# Antibody variants against a GRF-type domain-containing protein

The surface covered by this antibody Fv had two parts: a patch of strands and loops, where aromatic side chains lay among small polar ones, and a largely polar stretch of helix. Both belonged to a GRF-type domain-containing protein from Asteraceae.

Target sequence: MYIPRICKCGLPTVLRTSWTATNPGRRFHCCSKPEQDSCGFNGFYDPPMCPRSVQIIPGLLRNINQVQEVATNNEKELQRSRIFYYSVGWCLECISC

Starting design: VH: EVQLVQSGAEVKKPGSSVKVSCKASGYNFLPSEIHWVRQAPGQGLEWIGEIDTVTGIGKYNQKFKDRATLTVDKSTSTAYMELSSLRSEDTAVYYCARSIRDTPDKYLDVWGQGTLVTVSS VL: DIQMTQSPSSVSASVGDRVTITCKASQSIGNELAWYQQKPGKSPKLLIYKGGNRASGVPSRFSDSGSGTDFTLTISSLQPEDFATYFCQQYFDSPLTFGGGTKVEIK

All structures and outcomes here were computed from models of the interface, not measured. Binder residues carry H: or L: for the heavy or light chain and are numbered sequentially along each; target residues have no prefix.

At the start, the heavy chain covered the loop from W19 to N23 and the aromatics F28, F41 and F44, while the light chain lay along the helix. Each trial was compared with the best variant so far, called the working design.

## Trial 1: H:T55D

What H:T55D did was boost predicted binding. In CDR-H2, threonine had hydrogen-bonded to T22; aspartate bonded to both T22 and N23, and H:K59 settled against T22. A short carboxylate probably suited these neighbouring hydrogen-bond donors. The change was kept.

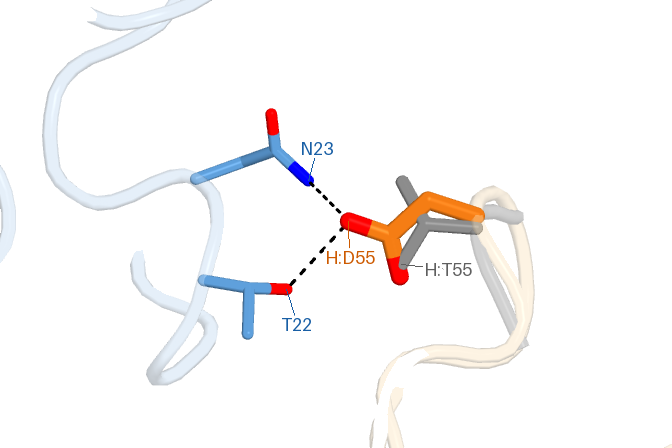
H:T55D beside T22 and N23, with the old side chain gray, the new one orange and target residues blue. These views use one predicted model apiece and draw its polar contacts as dashes; the discussion ignores those that don't recur across predictions.

## Trial 2: L:G30R

After L:G30R, the complex was expected to form less readily. This CDR-L1 glycine had only grazed E69, whereas arginine lay against Q66 and hydrogen-bonded to it and N63. The added contacts did not explain the loss, though confining a long, charged side chain may have been costly. Glycine stayed.

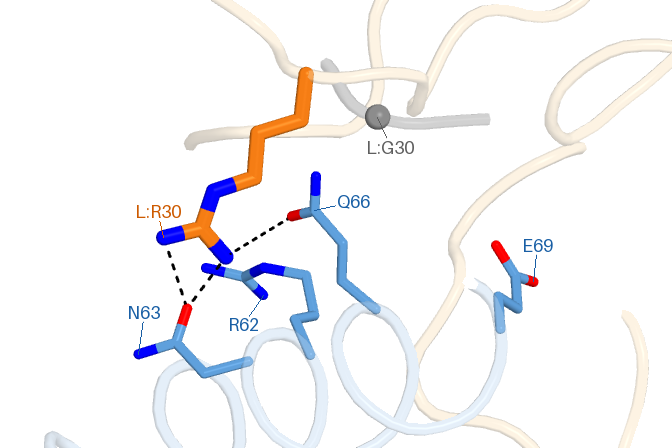
L:G30R with R62, N63, Q66 and E69.

## Trial 3: L:G30A

The L:G30A variant's modelled grip was tighter than before. Where glycine had scarcely reached the helix, alanine rested against N65 and E69, and L:S28 gained a hydrogen bond to Q66. A methyl group may have filled a small gap or steadied the loop. Alanine joined the working design.

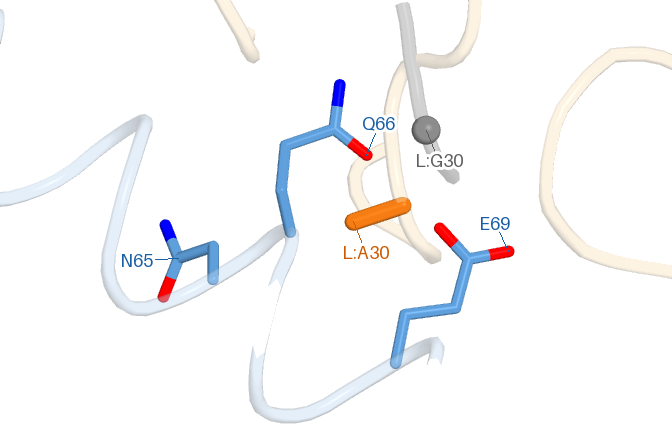
L:G30A with N65, Q66 and E69.

## Trial 4: H:N28S

With H:N28S in place, the target was predicted to be engaged about as well as by the working design. The CDR-H1 asparagine had touched G40 and hydrogen-bonded to S38 and, through its backbone, E35. Serine only skimmed residues S38 to F41. The salt bridge to E35 passed from H:R101 to H:R98, so rearrangement may have cushioned the loss. The change was not kept.

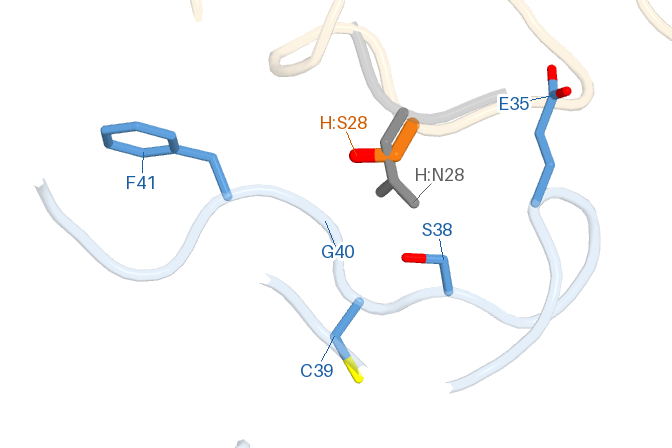
H:N28S with E35 and residues S38 to F41.

## Trial 5: H:N28F and H:R101F

The H:N28F and H:R101F double mutant preserved computed binding. H:F28 traded hydrogen bonds for packing against E35, S38 and G40. In CDR-H3, H:F101 gave up a salt bridge to E35 but removed a positive charge near R16, lay against R16 and F28, and made a backbone hydrogen bond with W19. Gains and losses may have cancelled, and neither change was retained.

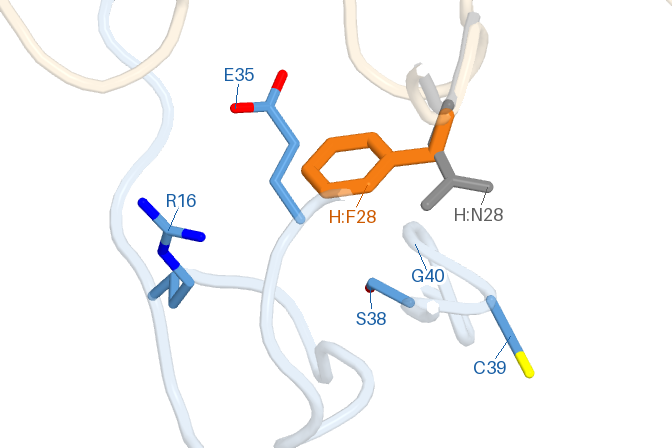
H:N28F with R16, E35, S38, C39 and G40.

## Trial 6: H:L30F and H:T103F

With H:L30F and H:T103F, predicted binding weakened. In CDR-H1, H:F30 still met F41 but lacked leucine's backbone hydrogen bond to it, and H:N28 lost its bonds to E35 and S38. In CDR-H3, H:F103 brushed W19 as lightly as threonine had. A disturbed CDR-H1 was a plausible cause, but neither change was tested alone. Both were dropped.

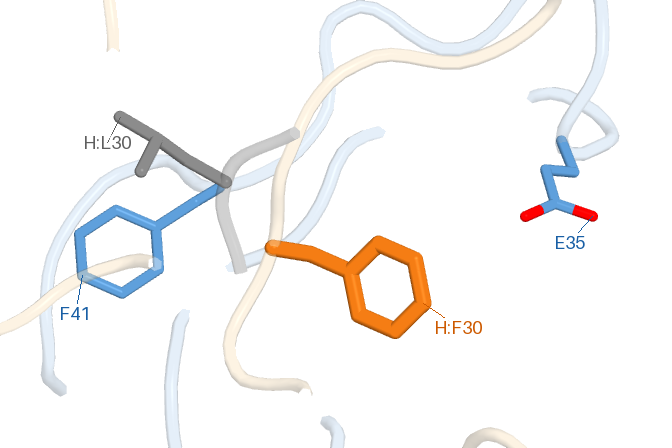
H:L30F with E35 and F41.

## Trial 7: H:K59Q

H:K59Q essentially left predicted binding as it was. The CDR-H2 lysine had touched T22, and glutamine touched A21 too, while contacts shifted around H:N28 and H:R101. A positive charge here therefore seemed dispensable, although the working design kept lysine.

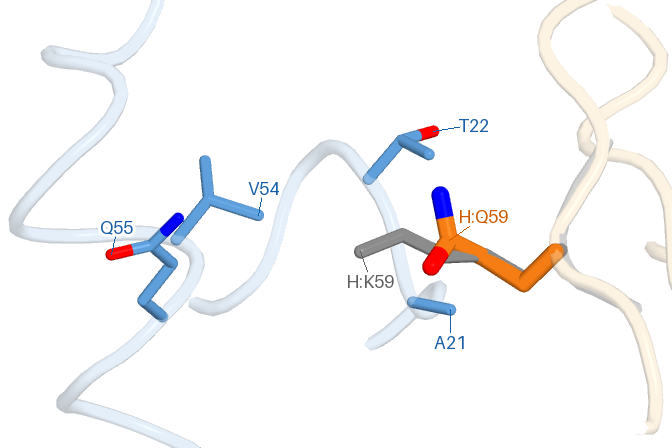
H:K59Q with target residues including A21 and T22.

## Trial 8: H:P104I and L:A30N

Once the binder underwent H:P104I and L:A30N, the complex was expected to form far less readily. In CDR-H3, isoleucine retained proline's contacts with W19 and L61 and added P58. L:N30 exchanged alanine's packing against N65 and E69 for a hydrogen bond to Q66, while L:E32 lost its hold on N65 and L:S28 a bond to Q66. Either change could have contributed, and both were discarded.

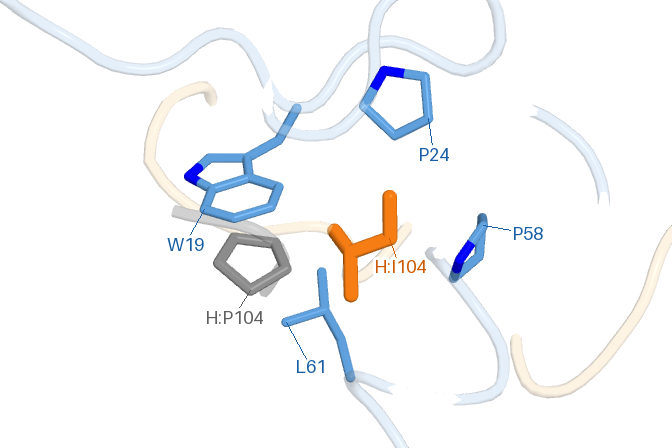
H:P104I with W19, P24, P58 and L61.

## Trial 9: H:P104T

The H:P104T variant's computed grip was far looser than before. Threonine met W19 and L61 just as proline had, and the loss of contact between H:E50 and A21 hardly explained so large a drop. Proline's ring restricts the backbone, so it may have held CDR-H3 in a suitable shape. Proline remained.

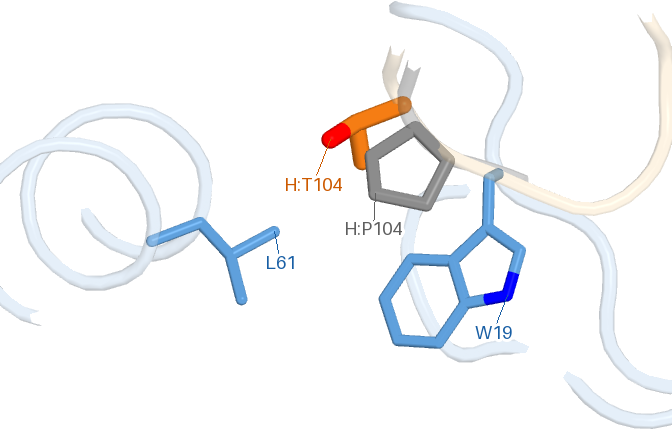
H:P104T with W19 and L61.

## Trial 10: H:D102Y

With H:D102Y in place, the modelled target was engaged about as well as by the working design. This CDR-H3 aspartate had formed a salt bridge with R16, and tyrosine lay against that arginine instead. Aromatic rings can pair well with arginine, which may have made the trade even. Aspartate was retained.

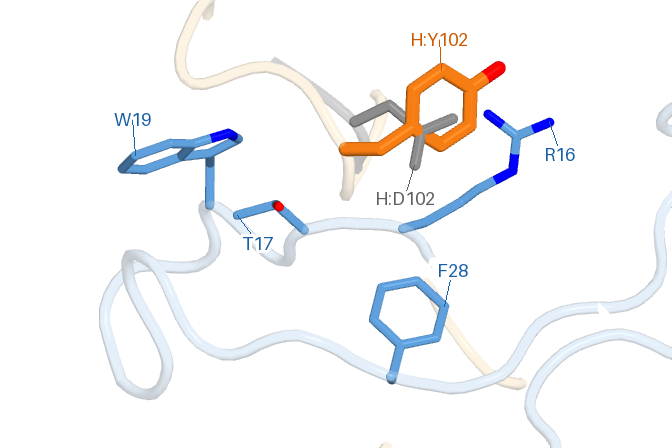
H:D102Y with R16, T17, W19 and F28.

## Trial 11: H:I57L

In mutant H:I57L, predicted binding was preserved. Both isomers rested against T22 from CDR-H2, suggesting that the exact branching mattered little. Elsewhere, H:K59 left T22 and L:S67 gained a hydrogen bond to N73. The change was not carried forward.

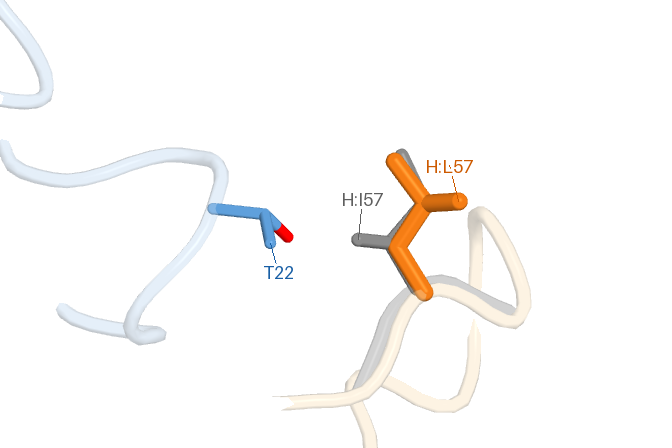
H:I57L beside T22.

## Trial 12: H:T103E

With H:T103E, computed binding held steady. Glutamate, like threonine, made only glancing contact with W19, so its charge apparently found no partner on the target. Contacts shifted around H:N28 and H:R101 without net benefit, and threonine stayed.

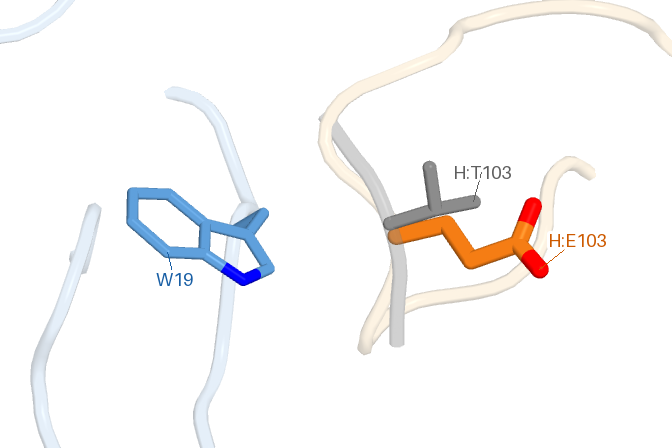
H:T103E beside W19.

## Trial 13: H:Y27L and H:D55E

What H:Y27L and H:D55E did together was sharply reduce predicted binding. In CDR-H1, tyrosine had grazed E35 and leucine grazed S38, while neighbouring H:N28 traded its bonds to E35 and S38 for one to C39. H:E55 still bonded to N23 but merely leaned on T22. Glutamate may have been too long to bond to both, or tyrosine may have supported its own loop. The trial could not separate these effects, and neither change was kept.

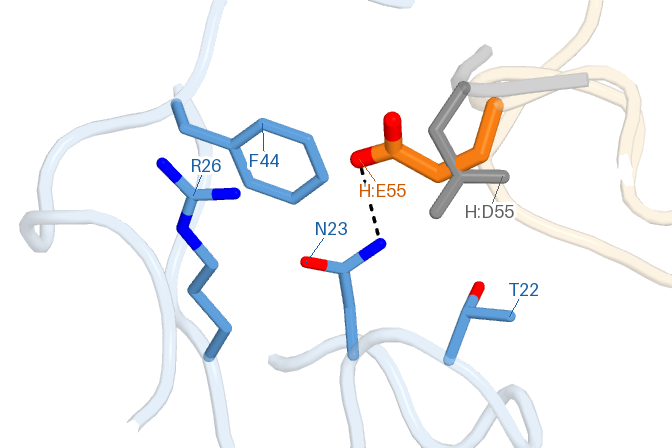
H:D55E with T22, N23, R26 and F44.

## Trial 14: H:P31L and L:S28Q

After H:P31L and L:S28Q, the complex was expected to form more readily. In CDR-H1, proline had touched F28 and F41, and leucine reached C30 and G40 as well. In CDR-L1, glutamine gave up serine's hydrogen bonds to Q66 and barely reached it. H:R101 also moved away from R16 to meet S18 and T20. Fuller coverage of the hydrophobic patch was a plausible explanation, but the gain belonged to the pair. Both entered the working design.

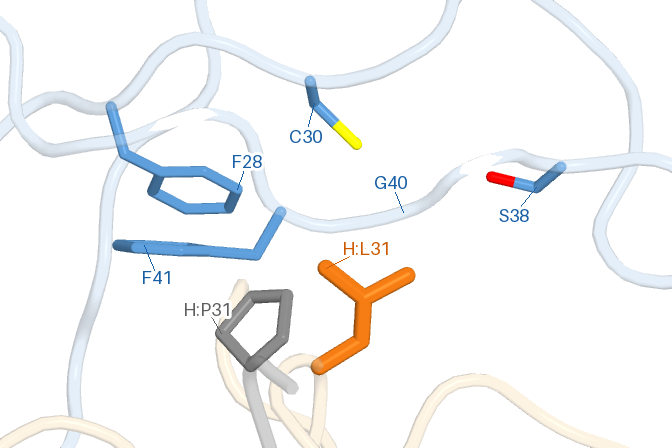
H:P31L with F28, C30, S38, G40 and F41.

## Trial 15: H:N28S

On this background, the H:N28S variant's modelled grip was no tighter or looser than before. Asparagine had now been touching G40 and bonding to the C39 backbone; serine bonded to the backbone of S38 and G40. The target loop apparently offered partners for either side chain. Asparagine stayed.

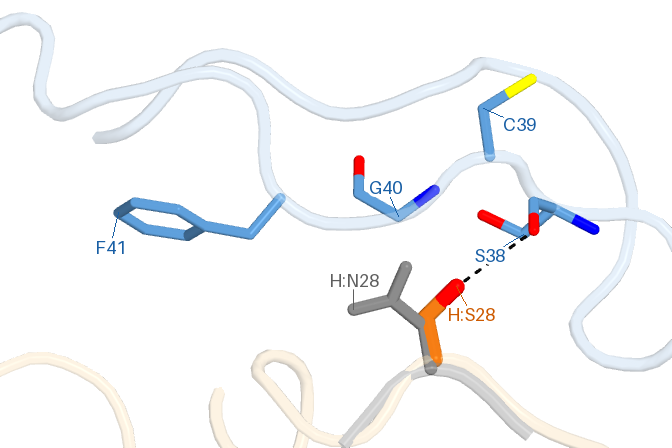
H:N28S with S38, C39, G40 and F41.

## Trial 16: H:T103I

With H:T103I in place, predicted engagement roughly matched that of the working design. Isoleucine skimmed W19 just as threonine had, so the added hydrophobic surface seemed to go unused. The change was not kept.

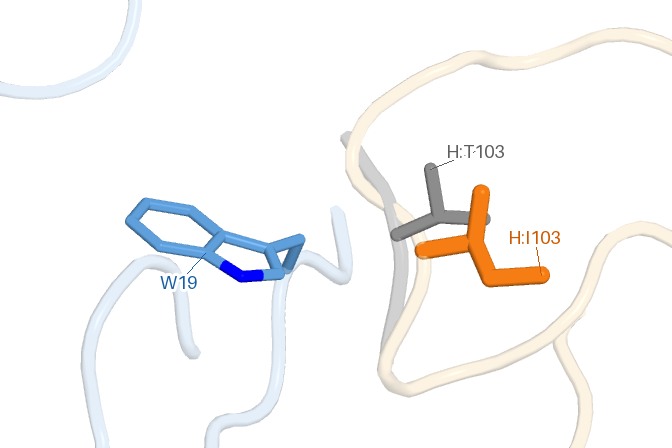
H:T103I beside W19.

## The final design

The best design came from trial 14 and carried H:P31L, H:T55D, L:S28Q and L:G30A. Its predicted binding was far better than that of the start, and its interface was modelled with confidence.

Final sequence: VH: EVQLVQSGAEVKKPGSSVKVSCKASGYNFLLSEIHWVRQAPGQGLEWIGEIDTVDGIGKYNQKFKDRATLTVDKSTSTAYMELSSLRSEDTAVYYCARSIRDTPDKYLDVWGQGTLVTVSS VL: DIQMTQSPSSVSASVGDRVTITCKASQQIANELAWYQQKPGKSPKLLIYKGGNRASGVPSRFSDSGSGTDFTLTISSLQPEDFATYFCQQYFDSPLTFGGGTKVEIK

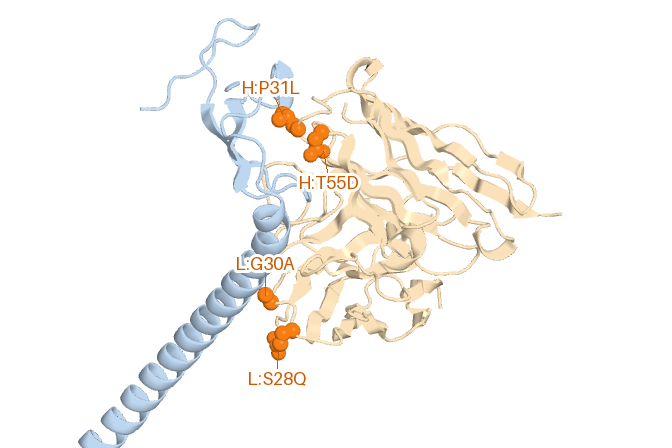
The whole final complex, with the target pale blue, the binder pale orange and side chains that differ from the start as orange spheres.

## What this target wanted from a binder

At the polar loop from T20 to N23, the predictions favored short hydrogen-bond acceptors, with H:D55 working alongside H:D52. Beside W19 they strongly favored proline at H:104, while H:K106 bonded to the tryptophan's backbone. The aromatic patch of F28, F41 and F44 was covered by the aliphatic side chains H:L30, H:L31 and H:V54, although H:L31 was tested only together with L:S28Q.

Along the helix, the predictions favored a small alanine at L:30. Nearby, L:E32 bonded to N65, L:F92 lay against R62 and Q66, and L:D93 paired with the charge of R62, though these three were never varied.

The substitutions tried at H:28, H:57, H:59 and H:102, and the single changes at H:103, made little predicted difference. The changes to avoid were arginine at L:30 and threonine at H:104, along with the pairs H:L30F with H:T103F, H:P104I with L:A30N, and H:Y27L with H:D55E. Overall, the models appeared to reward fitting side-chain size and loop shape more reliably than added contacts alone.